# Designing a minibinder against a HerA-ATP synthase barrel domain protein

The target is a HerA-ATP synthase barrel domain protein from unclassified Candidatus Dependentiae.

Target sequence: MTNKHPSSTSNTNSKAFAEIIESSLDKSTAQCWEWDNLPLFGSVISFSSSPDIVTLGCVTHVTTGSMDPMRYPYPYKKTEAELRQEQPQIFEFLKTTFTIQMLGQIHQTPNNHNILYMTPLQPAKIHTFVEYTPPHLVHLFFQKPDYLHVLFAHATNLYNIDELLLALNYQLLEKKLISPETIRNLCQTFSLLTGNDYRRLKLFLSRIQSFL

Starting minibinder: MIEELRQALLEQDFDRVDEILEQMHNNARREVEDDYKNGLIDDSEFERFMSEANEAMNAALQPLNLMLIEQILFG

Backbone model:
Amino acid sequence: MTNKHPSSTSNTNSKAFAEIIESSLDKSTAQCWEWDNLPLFGSVISFSSSPDIVTLGCVTHVTTGSMDPMRYPYPYKKTEAELRQEQPQIFEFLKTTFTIQMLGQIHQTPNNHNILYMTPLQPAKIHTFVEYTPPHLVHLFFQKPDYLHVLFAHATNLYNIDELLLALNYQLLEKKLISPETIRNLCQTFSLLTGNDYRRLKLFLSRIQSFL
Amino acid sequence: MIEELRQALLEQDFDRVDEILEQMHNNARREVEDDYKNGLIDDSEFERFMSEANEAMNAALQPLNLMLIEQILFG
């Protein structure tokens, strides 16, 4: 009796894993659909702001815990495998949220991509789907260090920008999405934005060197 | 101090680089710290002069930023 139409495409959901539950101009909070499918600190995520505009951000904070303060996790002294076998219901109360610091937008026109390294003009809409950014867009966006201007404009006491930059660029290098030339340009821009603080630059360089 | 730092970077003697940078930092701050200790400047002047000394040192080191980046990352 019931006639079910096949799903149209999986394209919109193939890379999506979370949705925005809170927004301001430069930051959003998103909740993962599955509590254990979560982004790394410093990873690149994105969402469509309009049909032609993709907003990119990086993950600055990730928290996993109980949905319900009355159902706080108990330390059972069991492995995850044991718990999933013996008490699988305890995982149903977990949630994961993460903070997105916006870095800029890619404006997609029929003939090219135009990158704007600026704070979004509007907060991201609540319930917007968040995805791991496709590698070709990550590659395009991170060829220039200009996103540092956005990061430094929104620096807060809630995270260390140097740590965020290390985590981000480690992942970009590991995935071969940026080159050593990109790191050189990043470090030059970092030096200028930190007021030419030679000691801070030296420390930052020594830490980057550890994963080149 | 700048020429000595440049030479240490060319030789990739990073222990010496660290020594020279520490000396430069200490020298830039010492005179202001001594004046404050001796009561020659007040709290407001101390903060301003420390900031100015750091900014002057950072400006003097700026031409070496590209060299430092190259030597540490790619040397």

All structures and binding changes described here are a computer model's predictions, not experimental observations.

## 1. I69→K

Predicted affinity falls sharply. I69, on the binder's third helix, rests against the target's C187, Q188 and L205, and with lysine there the model cannot place the binder reliably. This largely nonpolar patch probably gives a charged amine little in return for the water it sheds.

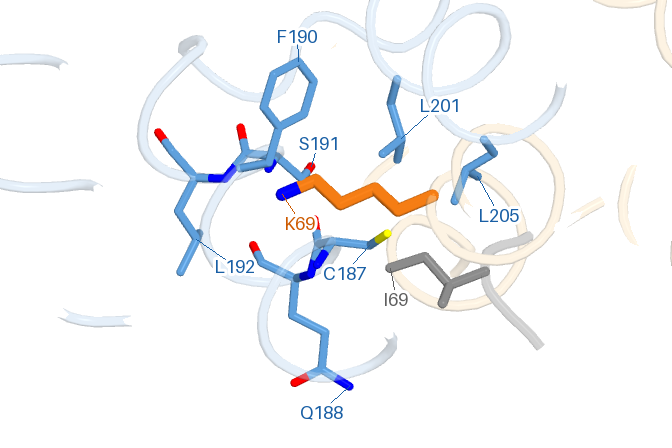
I69→K overlaid on the earlier pose near target C187, Q188 and L205, with the old side chain gray, the new one orange and target residues blue. Dashes in these pictures mark polar contacts in a single prediction; the text goes by what most predictions agree on, which may be fewer bonds.

## 2. I69→M

The modelled interaction gets weaker. Methionine reaches the same target residues as isoleucine, but nearby, binder I72 loses its backbone hydrogen bond to target Q209. Being hydrophobic is apparently not enough at 69, and isoleucine's compact, branched shape may matter.

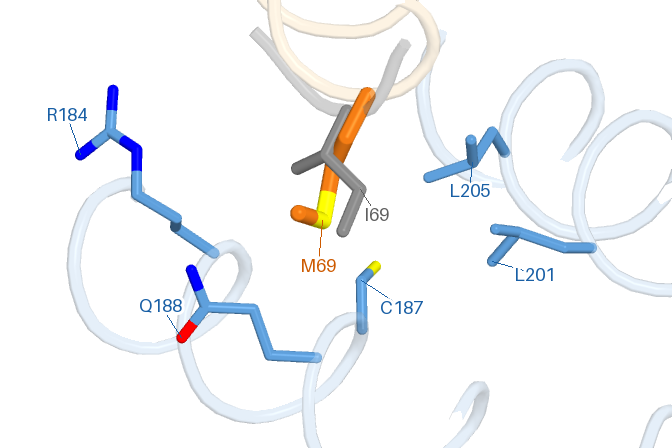
I69→M beside target C187, Q188 and L205.

## 3. Q62→K and I69→L

This pair is predicted to be harmful. Binder Q62 originally lies against target N196, but the variant's position on the target is too uncertain to read new contacts. Either the added charge or the altered branching at 69 could be responsible.

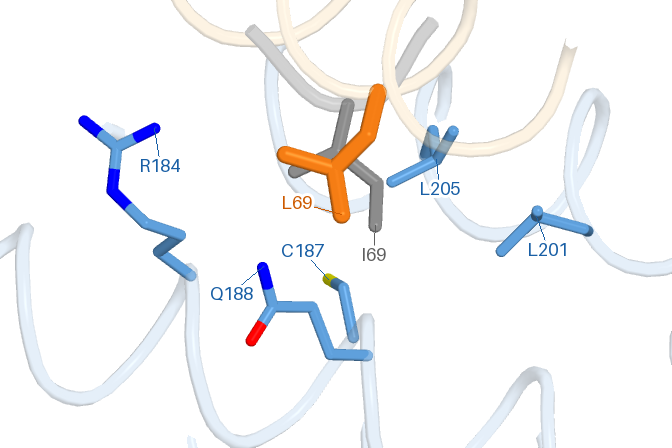
I69→L with target C187, Q188 and L205.

## 4. L21→G

Predicted affinity is essentially unchanged. L21, on the binder's second helix, leans on target Y198, which glycine only grazes. Binder N58 meanwhile gains a hydrogen bond to that tyrosine's backbone. The leucine seems dispensable here, but with no gain, the starting sequence remains the working design.

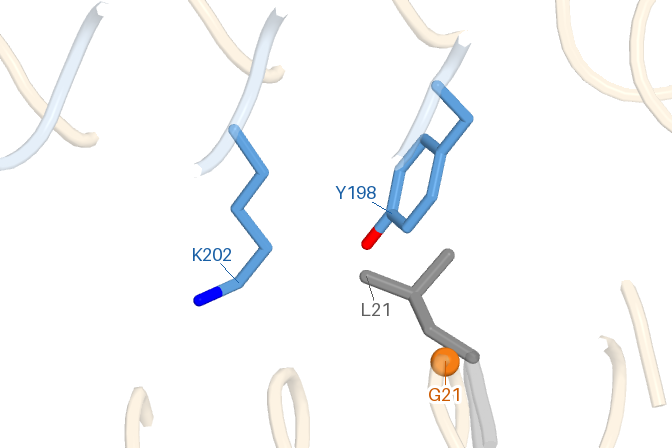
L21→G near target Y198 and K202.

## 5. E70→D

The mutation is predicted to be harmless, though no improvement. Aspartate keeps the salt bridge to target R184 while giving up the longer glutamate's packing against it. Either acid appears to serve, and E70 stays.

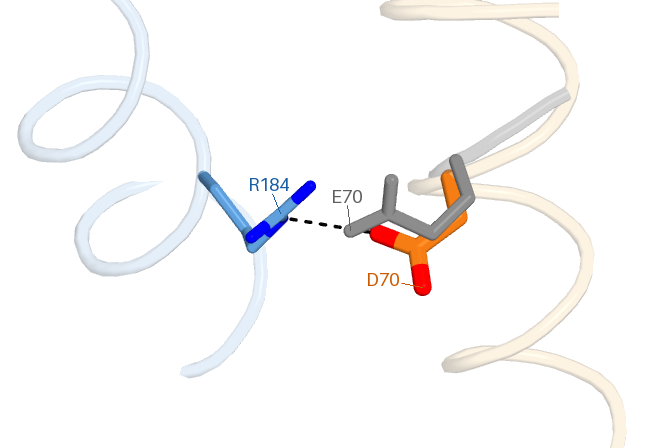
E70→D next to target R184.

## 6. Q62→Y

The modelled interaction gets stronger. Where glutamine meets only target N196, tyrosine also covers S191 and L192. Binder N58 and N65 gain hydrogen bonds with N196, and binder F14 meets target K202 as D18 loses its salt bridge to that lysine.

A broad ring plausibly buries more of this mixed polar and hydrophobic surface than glutamine can. Q62→Y enters the working design.

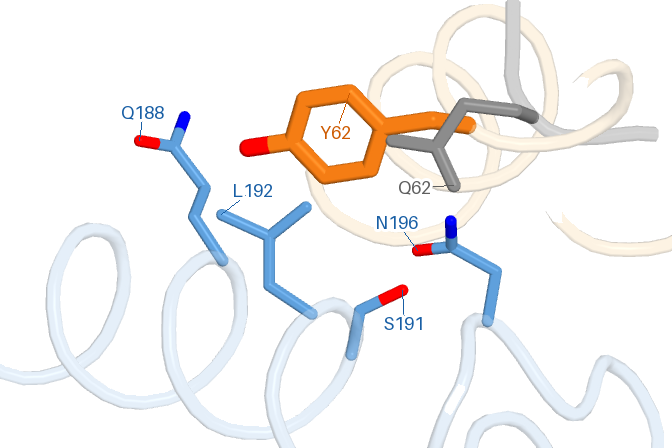
Q62→Y beside target S191, L192 and N196.

## 7. M67→R

Predicted affinity falls. Neither side chain makes lasting contact with the target, so the interface offers no explanation. An effect on the binder's own helix packing is possible.

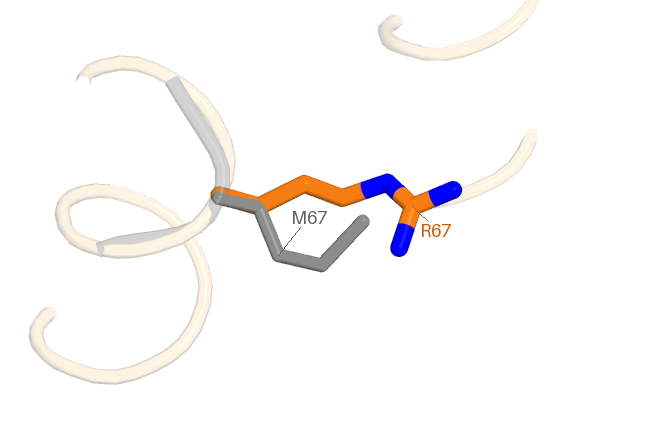
M67→R, with no target residue close enough to draw.

## 8. N58→D and L68→K

Together these weaken the modelled interaction. Binder L68 nestles among target Y198, L201, K202 and L205, whereas lysine merely brushes Y198 and L205. Aspartate at 58 loses the backbone hydrogen bond to target N196, and the binder's second helix trades some packing for polar contacts.

A positive charge beside leucines and another lysine looks unfavorable, but the two mutations cannot be judged separately.

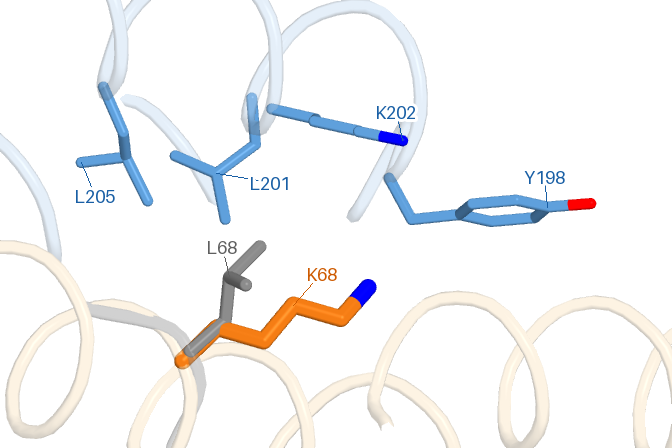
L68→K among target Y198, L201, K202 and L205.

## 9. I69→V and L73→A

The smaller side chains are predicted to be harmful. Valine at 69 keeps target C187 and L205 but no longer reaches Q188 or L201. Alanine at 73 keeps L205 and loses L212. Together they probably leave this hydrophobic surface underfilled, though the share due to each is unknown.

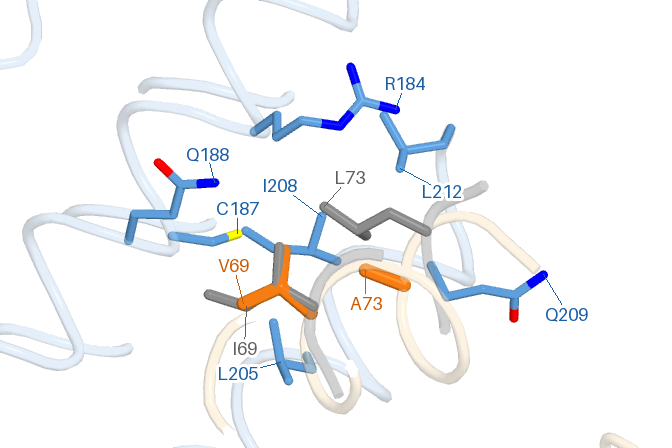
I69→V and L73→A near target C187, Q188, L205 and L212.

## 10. N58→V and N65→Y

Predicted affinity drops. Tyrosine at 65 adds packing against target N196 and Y198 and still bonds to the N196 backbone, but loses asparagine's hydrogen bond to S191. Position 58 loses its own hydrogen bond to N196.

Binder Y62 also slips away from S191 and N196. The new ring may crowd its neighbors, although the valine could contribute to the loss too.

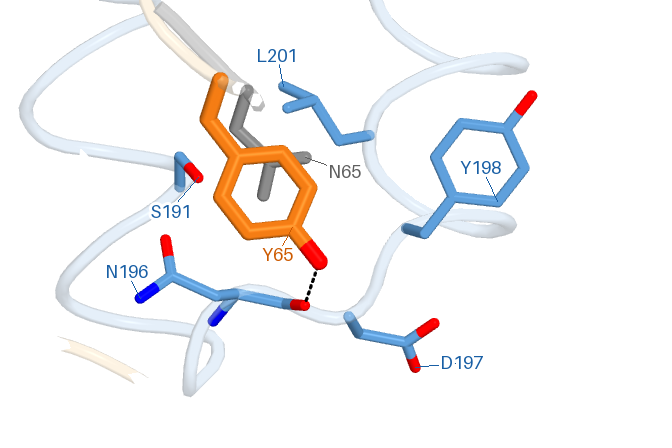
N65→Y with target S191, N196, Y198 and L201.

## 11. L21→M and L68→N

The modelled interaction gets much weaker, and no trustworthy bound arrangement emerges. Both binder leucines had contacted target Y198, with L68 also reaching L201, K202 and L205. Since position 21 tolerated even glycine in variant 4, the likelier cause is the short, polar asparagine in a hydrophobic site.

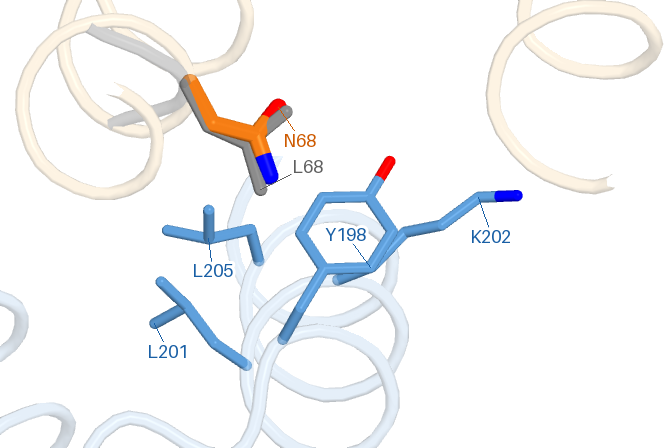
L68→N near target Y198, L201, K202 and L205.

## 12. F14→L

This swap is predicted to be harmful. Leucine lies against target K202 just as phenylalanine does, so the contacts do not account for the difference. Perhaps a flat ring covers the lysine's hydrocarbon stem better.

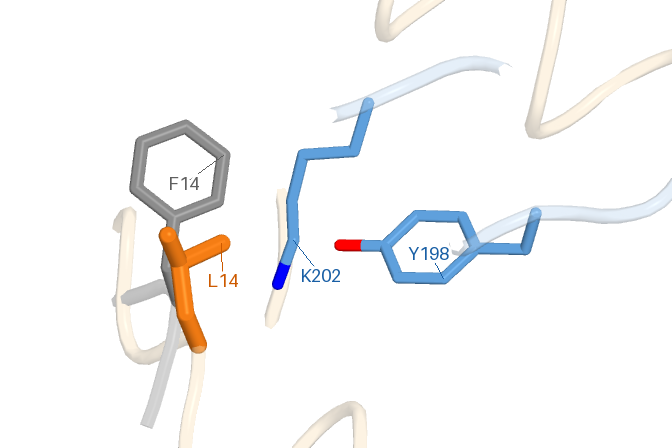
F14→L beside target Y198 and K202.

## 13. Y62→W

Predicted affinity holds steady. Tryptophan retains target L192 and N196 and exchanges S191 for Q188. This suggests that a large aromatic surface matters more here than tyrosine's hydroxyl. The working design keeps Y62.

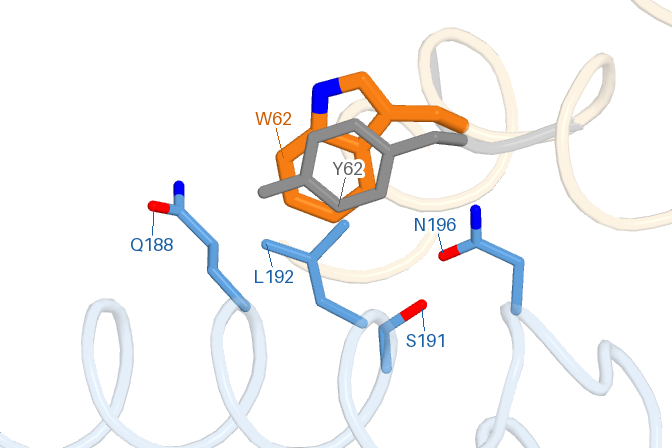
Y62→W with target Q188, S191, L192 and N196.

## 14. L9→D and Y62→D

Predicted affinity falls steeply. Aspartate at 62 forms a hydrogen bond to target N196 but gives up the ring's coverage of S191, L192 and N196. Position 9, on the binder's first helix, stays clear of the interface, where a charge might instead disturb the fold. Either mutation, or both, could drive the loss.

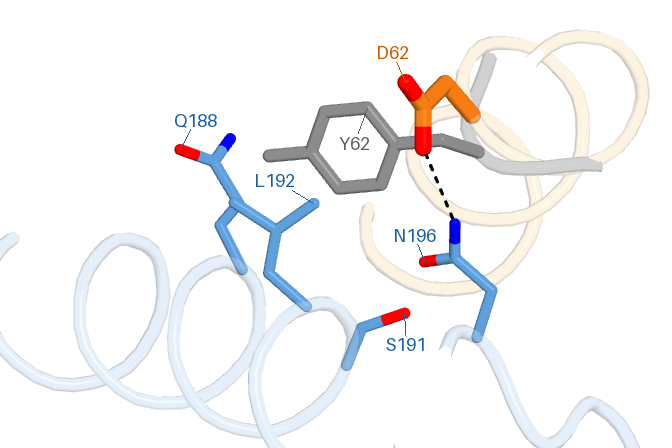
Y62→D near target S191, L192 and N196.

## 15. N58→P

The modelled interaction weakens. The backbone hydrogen bond from binder N58 to target N196 disappears, and proline makes only glancing contact there. Proline also lacks the amide hydrogen a helix relies on, so it may distort the third helix beside this target loop.

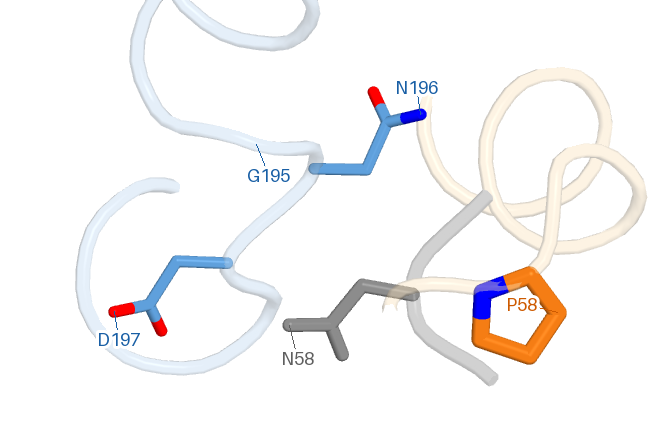
N58→P beside the target loop of G195, N196 and D197.

## 16. V17→A and D18→F

Predicted affinity rises substantially. Binder D18 only skims target Y198, R199 and K202, whereas phenylalanine settles against Y198 and R199. Alanine at 17 gives up valine's contact with Y198.

The surrounding contacts reorganize. Binder F14 moves from K202 to Y198, and both F14 and D15 form backbone hydrogen bonds with that tyrosine. Binder L21 leaves Y198, and N58 loses its backbone bond to N196.

An aromatic ring suits tyrosine and arginine neighbors, and the smaller alanine may make room for the shift, but neither mutation is tested alone. Both join the working design.

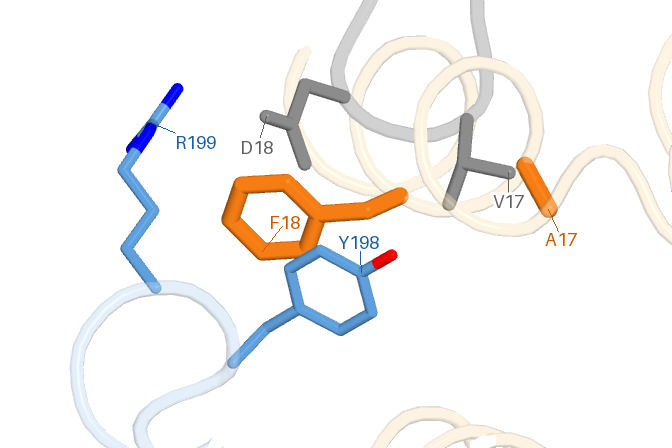
V17→A and D18→F near target Y198 and R199, with the old binder laid onto the new pose.

## 17. K37→D

The charge reversal is predicted to be harmless. Position 37, on the binder's second helix, has no persistent target partner with either residue, which fits the neutral result. K37 is retained.

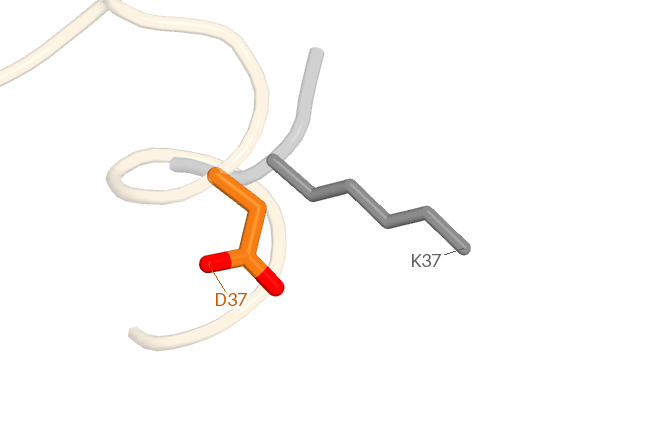
K37→D, with no target residue near enough to show.

## 18. L68→M and F74→V

The modelled interaction stays about as strong. Methionine preserves leucine's contacts with target Y198, L201, K202 and L205. Valine at 74 loses target P180 and hardly reaches R184, while binder L73 picks up C187.

Position 68 seems to accept another hydrophobic residue of similar size, and F74 may be dispensable, though opposing effects could cancel. Neither mutation is kept.

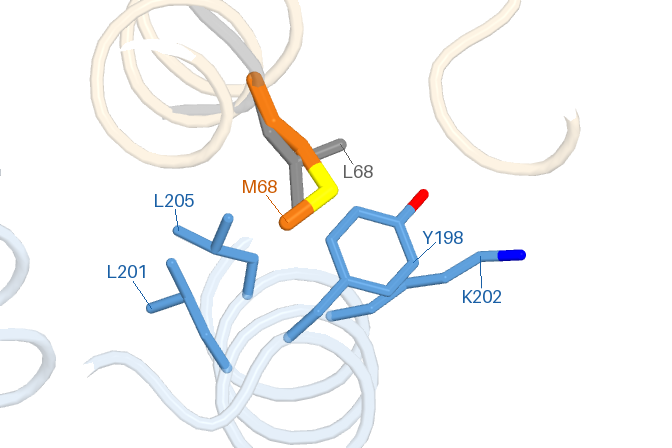
L68→M among target Y198, L201, K202 and L205.

## The final design

The best design is variant 16, which carries V17→A, D18→F and Q62→Y. Its predicted affinity is far higher than that of the starting minibinder, and its interface is modelled with confidence.

Final sequence: MIEELRQALLEQDFDRAFEILEQMHNNARREVEDDYKNGLIDDSEFERFMSEANEAMNAALYPLNLMLIEQILFG

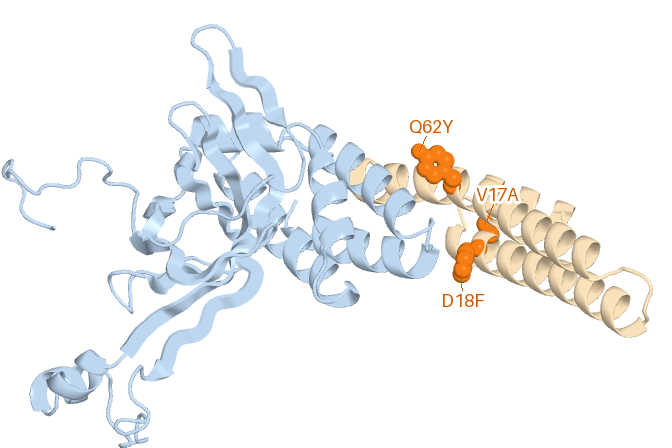
The final complex, with the target pale blue, the binder pale orange and the side chains that differ from the start as orange spheres.

## What this target wants from a binder

The predictions favor a hydrophobic core on the binder's third helix, where L68, I69, I72 and L73 gather around target L205. Isoleucine does best among the residues tried at 69, with even methionine falling short. Position 68 appears to take leucine or methionine.

They also favor aromatic rings around that core. Tyrosine or tryptophan at 62 covers target L192 and N196. On the second helix, phenylalanines at 14 and 18, accompanied by alanine at 17, engage target Y198, with F18 also reaching R199.

Polar side chains complete the modelled interface. Binder N58 and N65 hydrogen-bond to target N196, and N65 also to S191, and every variant replacing either asparagine fares worse. Glutamate or aspartate at 70 pairs with target R184. Binder D15 and E22 form salt bridges with K202 and R199, though neither is mutated here.

The predictions argue against lysine at 69, proline at 58, leucine at 14 and arginine at 67, even though 67 lies outside the interface. Paired mutations also warn, less conclusively, against polar or charged residues at 68, aspartate at 9 or 62, and shrinking 69 and 73 together.